# A nanobody against the helical face of Alba

Exposed hydrocarbon and polar groups sit side by side on this site. A binder has to cover methionine, isoleucine and leucine on a helix without stranding the neighboring asparagine, aspartate and lysine, which need new partners if they lose their water.

The target is the DNA/RNA-binding protein Alba from a Candidatus Bathyarchaeota archaeon: MSSNLSENDTVLVGKKPLMNYVIACLTLFDSNISPIKVKARGLAISRAVDAVELLRRAFIKDLKIKIISTDTLMFTKRSGIDRSISTIEIVISKPDTR

The starting nanobody is: QVQLVESGGGLVQAGGSLRLSCAASGFTVKRRVMHWYRQAPGKEREWVAAIYGRRGSTHYADSVKGRFTISRDNAKNTVYLQMNSLKPEDTAVYYCNVVIVLNGIIFDDYWGQGTQVTVSS

Predicted structure:
């Protein structure tokens, strides 16, 4: 048995169109999953911020951004070369009222 | 395997209407996030509309609100884009898109081949 690669409260932002990530967040909220995590690494970090801000600006005006945290993911490639990549996690929730 | 086939494009005068269809196979549209995108010559692909969730929640780009309606027919496994009050700036190839999460491995999306909409002034 393998663990889930993605949690049911998480949107992993990559290179797909921005609106796909925005609507993914709305889908989770529509299923009464809140708070949710928007995660990205490397060059996708900018897109993750863009997705959260567009979600707030255009869809959920009172969206709560609860936590923004950054970290470093360290790994060694098959070649033996150590690599690192910056990560972000943005925790967001629907407004408490309404 | 997942397939999306768009149809219903064509040439229409400004102010006219068209209905695009996106026939899906390999998955059930009811439980998926379905998008319409469009791409005009020399421009980047632009999001148009989405339908998702059990209730069929919908959202639209500001440029098409009030003129375009996304809908789905679960019995025909088909998503539609009703386009009214068409303008020359709506001229584009329209693409249907589905987002599918493969169990624990890949967050993937699939695209149709597109259907051309041309709005003459």
């Amino acid at each position: 048995m393998s663990s889930n690669l993605s949690e049911n409260d998480t949107v992993l932002v990559g290179k797909k169109p921005l609106m796909n990530y925005v609507i993914a967040c709305l889908t989770l909220f529509d299923s009464n999953i809140s708070p949710i995590k928007v995660k990205a690494r490397g060059l996708a970090i900018s897109r993750a911020v863009d997705a959260v801000e567009l979600l707030r600006r255009a869809f959920i005006k009172d969206l709560k951004i609860k936590i923004i945290s950054t970290d470093t993911l360290m790994f060694t490639k098959r070649s033996g070369i150590d690599r690192s990549i910056s990560t972000i996690e943005i925790v967001i929730s629907k407004p408490d009222t309404r | 395997q997942v397939q999306l086939v768009e149809s219903g494009g064509g040439l229409v005068q400004a102010g006219g209407s068209l209905r695009l269809s996106c026939a899906a196979s390999g998955f059930t549209v009811k439980r998926r996030v379905m998008h319409w995108y469009r791409q005009a010559p020399g421009k980047e692909r632009e999001w148009v509309a989405a339908i998702y969730g059990r209730r069929g929640s919908t959202h639209y780009a500001d440029s098409v609100k009030g003129r375009f309606t996304i809908s789905r027919d679960n019995a025909k496994n088909t998503v539609y884009l009703q386009m009214n009050s068409l303008k020359p700036e709506d001229t584009a190839v329209y693409y249907c898109n589905v987002v599918i999460v493969l169990n624990g491995i890949i967050f993937d999306d699939y695209w149709g081949q597109g259907t051309q909409v041309t709005v003459s002034s």

All structures and outcomes here come from prediction, with no measurement of binding. Numbering is sequential along each chain, not an antibody scheme. Mutations are always in the binder, and each variant is built on and compared with the parent, the best design up to that point.

## CDR2 and the target helix

A50R+D108E is predicted to be a large regression from the parent. Binder A50 lies against target I23, while D108 only grazes target K16. The variant has no reliable placement. Arginine may be too bulky for alanine's niche, but the two mutations cannot be separated.

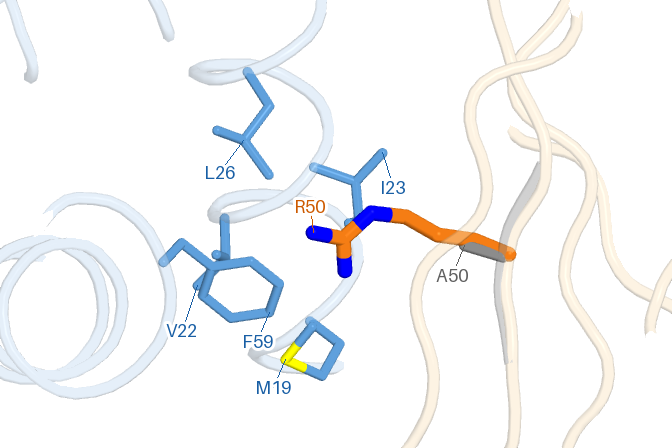
A50R on the parent's pose near target M19, I23, L26 and F59, with the old side chain gray, the new orange and target residues blue. These views use one predicted model apiece and draw its polar contacts as dashes; only those that persist from model to model count as bonds in the text.

Y52F+R54S looks like a major downgrade in silico. Binder Y52 spans target I23, L26, T27 and D30, whereas R54 has no lasting contact. No dependable complex emerges, so a role for the lost tyrosine hydroxyl is only an inference.

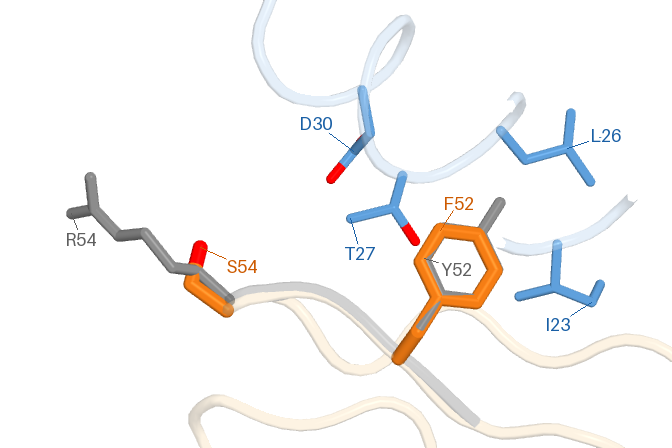
Y52F+R54S on the parent's pose, with target I23, L26, T27 and D30.

## CDR3 and the target's lysine loop

I100R+F107G is expected to outbind the parent and is carried forward. Position 100 makes no stable contact either way, and G107 keeps the backbone hydrogen bond to target K16. Binder V101 and I106 gain target A24, and I106 gains N20, while binder Y37 releases P17 and N20. CDR3 apparently settles closer to the helix, through either mutation or both.

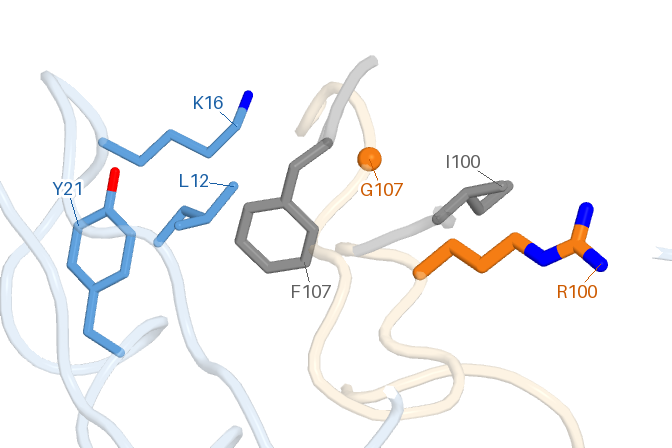
I100R+F107G, with target L12, K16 and Y21.

Y52D+I106T registers as a steep predicted regression, with no credible pose. In this parent, Y52 covers target I23 and T27 and hydrogen-bonds to D30, while I106 nestles among target K16, N20, Y21 and A24. Both mutations trade nonpolar surface for polar groups, and aspartate may also repel D30.

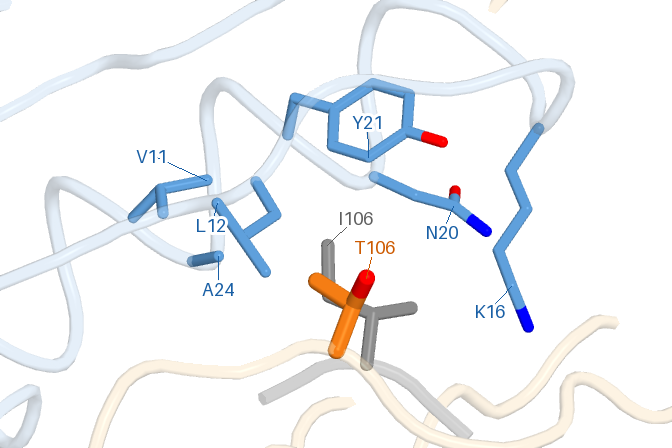
I106T, with target K16, N20, Y21 and A24.

G107P+D108N looks like a downgrade in the model. The backbone hydrogen bond from G107 and the salt bridge from D108, both to target K16, fade to glancing contacts, and I106 leaves target A24. Proline restricts the backbone and asparagine removes the charge, so either could loosen the hold.

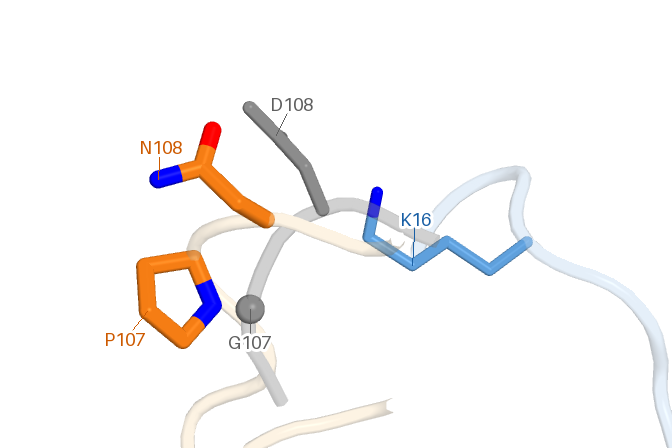
G107P+D108N beside target K16.

I106A+G107R is predicted to underperform the parent. Alanine retains only target K16 from isoleucine's contacts, and R107 loses the backbone bond to that lysine. Binder V101 leaves target A24 as Y37 regains P17 and N20, suggesting a drift toward the starting arrangement.

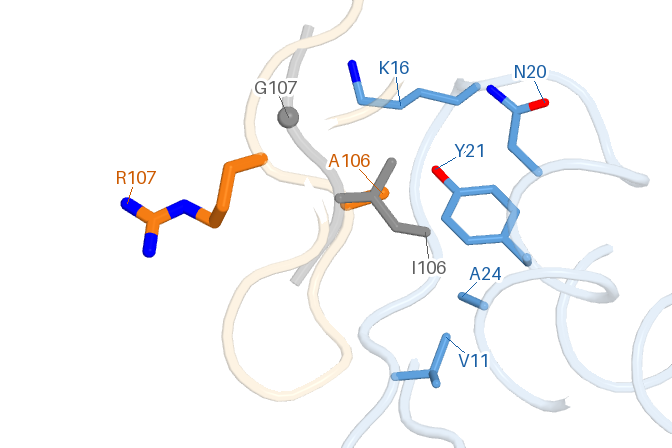
I106A+G107R, with target K16, N20, Y21 and A24.

## The CDR3 tip and the helix beside it

H35I+N103K is a computed regression. Binder H35 hydrogen-bonds to target N20 and touches I23; isoleucine cannot make that bond and meets M19 instead. K103 only brushes target E7, N8, T10 and L28, where N103 rested against N8. Binder D109 picks up target N20, but Y52 loses T27 and its bond to D30.

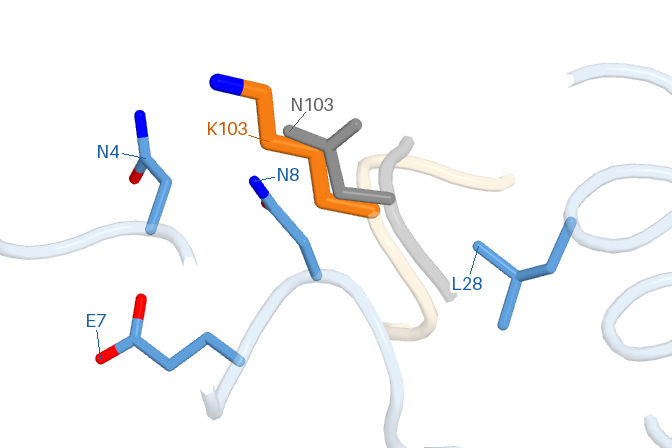
N103K, with target N4, E7, N8 and L28.

N103G+I106V looks like a major upgrade in silico and becomes the parent. G103 gives up the contact with target N8. V106 drops target A24, keeps K16, N20 and Y21, and adds a backbone hydrogen bond to K16, while binder D109 gains target P17. A flexible tip and a shorter branched side chain may together seat the loop better.

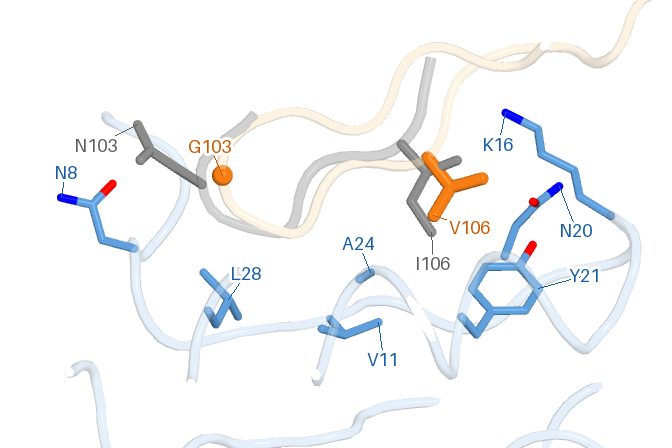
N103G+I106V, with target N8, K16, N20, Y21 and A24.

## Around target I23 and T27

A50G+Y52E is expected to bind far more weakly than the parent. Glycine loses alanine's faint contact with target I23. E52 still reaches I23 and hydrogen-bonds to target T27, but binder H59 leaves target L26. A new hydrogen bond seemingly does not repay the lost nonpolar cover.

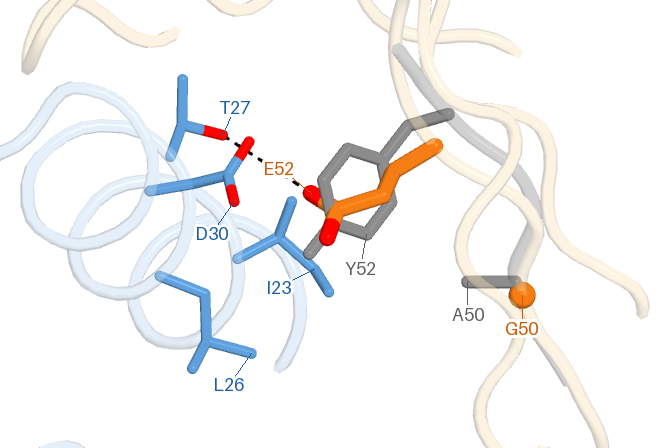
A50G+Y52E, with target I23, L26, T27 and D30.

V33I+V101G is a large predicted step back and cannot be placed with confidence. In the parent, V33 contacts target I23 and V101 contacts target A24. The extra carbon may crowd the first site, or glycine may leave a gap at the second.

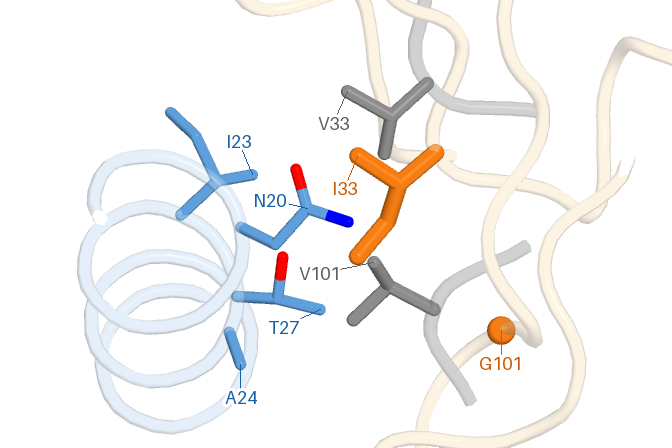
V33I+V101G, with target N20, I23, A24 and T27.

Y52G+S57T comes out of the model as a severe downgrade. Glycine abandons tyrosine's contacts with target I23 and T27. T57 hydrogen-bonds to target D30, which serine only skimmed, yet binder H35 loses target M19 and D109 loses P17. Again, a polar gain accompanies the loss of the ring without making up for it.

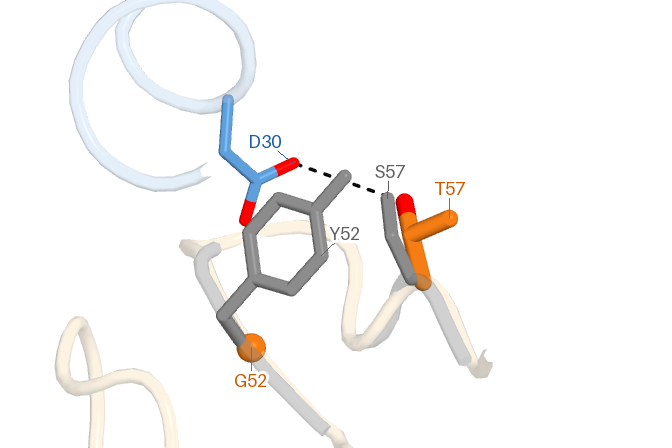
Y52G+S57T near target D30, with the old binder laid onto the new pose.

Y52D+V106A is predicted to fall far short of the parent, with no trustworthy pose. It removes the ring over target I23 and T27 and trims the valine against target K16, N20 and Y21, probably weakening both ends of the interface.

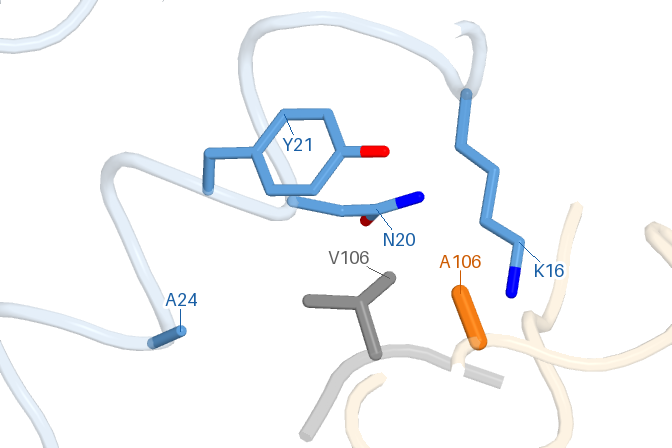
V106A on the parent's pose, with target K16, N20, Y21 and A24.

Y52D+G107K is a large computed regression. D52 keeps only a trace of tyrosine's contact with target T27, and binder V33 also loses target I23. Backbone bonds to target K16 vanish from both 106 and 107. Each new charge sits near a like charge, target D30 or K16, which may contribute.

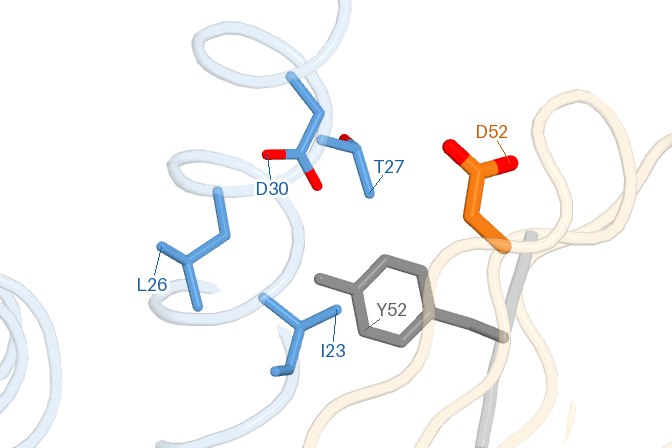
Y52D, with target I23, L26, T27 and D30.

## CDR1 and the length of CDR3

G107V+D109N looks like a heavy loss in silico, and its placement is uncertain. In the parent, G107 bonds to target K16, while D109 touches target P17 and hydrogen-bonds to N20. Branching beside the backbone could distort the loop, and the lost charge could matter too.

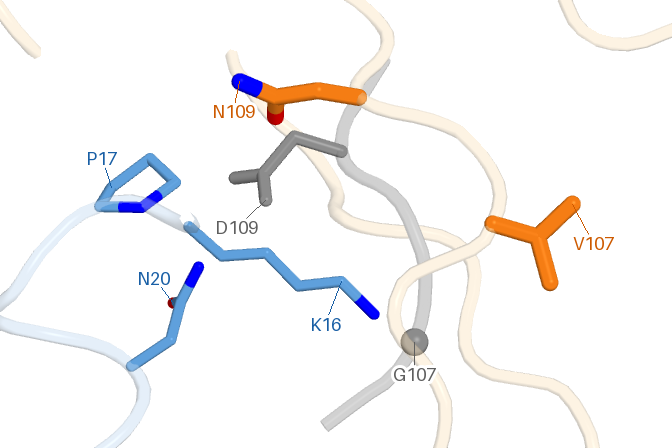
G107V+D109N on the parent's pose, with target K16, P17 and N20.

V33W+D108W is expected to underperform the parent badly. W33 extends valine's contact with target I23 to L26 and F59, but binder Y52 loses I23 and T27, and H35 loses its bond to target N20. W108 forfeits the K16 salt bridge. The added bulk appears to displace useful neighbors.

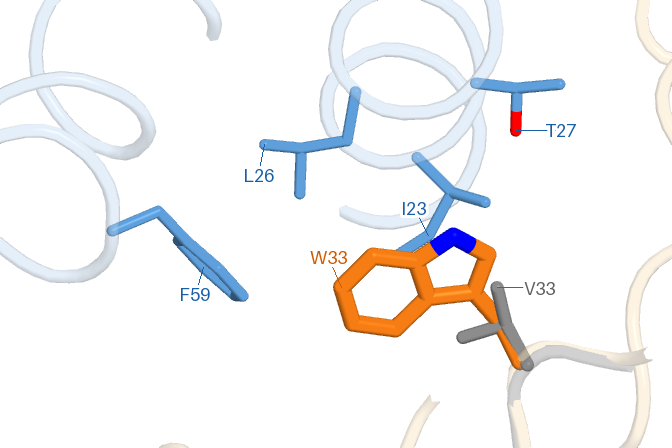
V33W near target I23, L26, T27 and F59, with the old binder laid onto the new pose.

R54S+V101I is a predicted improvement and is carried forward. Position 54 has no lasting contact before or after. I101 reaches target N20 and I23 as well as valine's A24, so better filling is the likely, though unisolated, explanation. The tolerance of R54S here also casts suspicion on Y52F in the earlier pair.

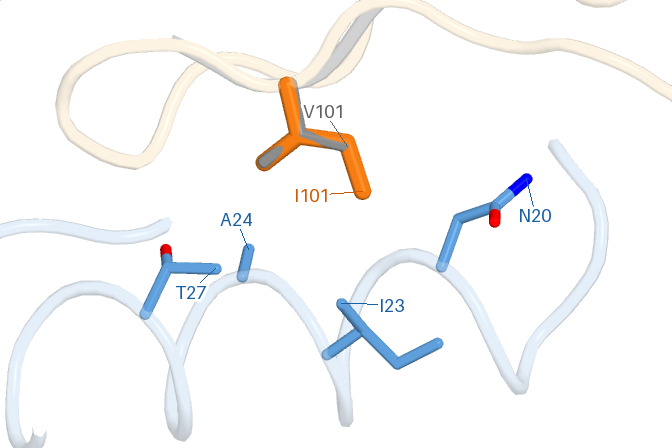
V101I, with target N20, I23, A24 and T27.

G104L+G107N looks like a major downgrade in the model, leaving no reliable complex. G104 passes lightly over target T10, V11, L12, A24 and L28, and G107 bonds to target K16. Leucine may not fit, or the loop may need the flexibility these glycines supply.

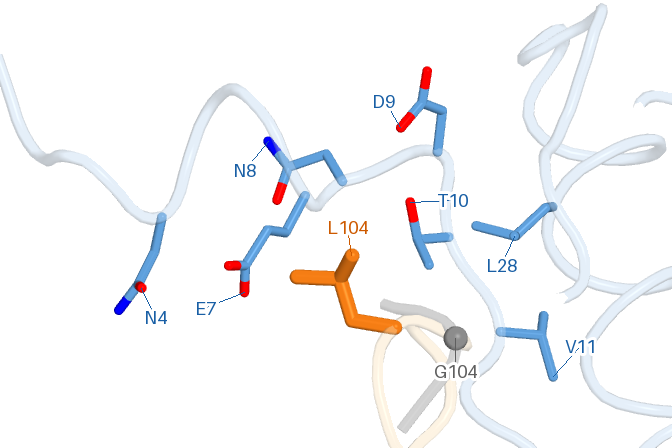
G104L, with target N8, T10, V11 and L28.

## What this surface asks of a binder

The best design carries R54S+I100R+V101I+N103G+I106V+F107G and is predicted to bind far better than the start, with a confidently modelled interface: QVQLVESGGGLVQAGGSLRLSCAASGFTVKRRVMHWYRQAPGKEREWVAAIYGSRGSTHYADSVKGRFTISRDNAKNTVYLQMNSLKPEDTAVYYCNVVRILGGIVGDDYWGQGTQVTVSS

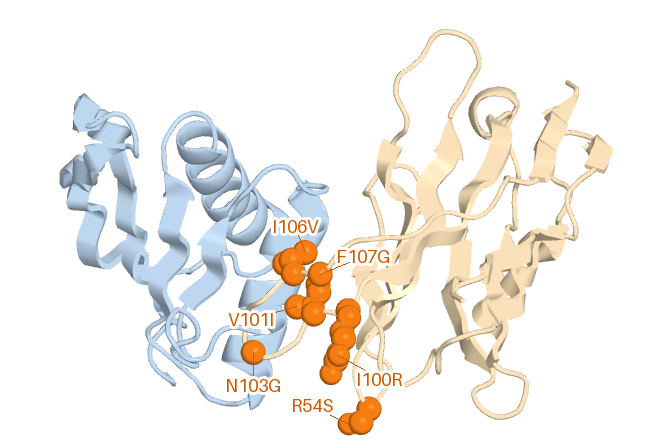
The final complex, with the target pale blue, the binder pale orange and side chains that differ from the start as orange spheres.

Because mutations come in pairs, preferences at single positions remain inferences. Along the helix, the predictions favor medium-sized aliphatic side chains: binder V33 on target I23, V99 on N20, I101 across N20, I23 and A24, and V106 against K16, N20 and Y21. They favor rings nearby, with Y52 over target I23 and T27, W47 over M19 and F59, and H59 over L26 and F59, although W47, H59 and V99 are never varied.

For the polar groups, they favor H35 as a hydrogen-bond partner for target N20 and D109 beside target P17. Target K16 is held by backbone bonds from V106 and G107 and a salt bridge from D108, within a loop kept compact by glycines at 103, 104 and 107.

The predictions argue against replacing Y52, adding bulk at 33, 50, 104 or 107, stripping 101 or 106 down to glycine or alanine, and removing the charge at 108. Extra contacts are favored only when the hold on the target's helix and lysine survives.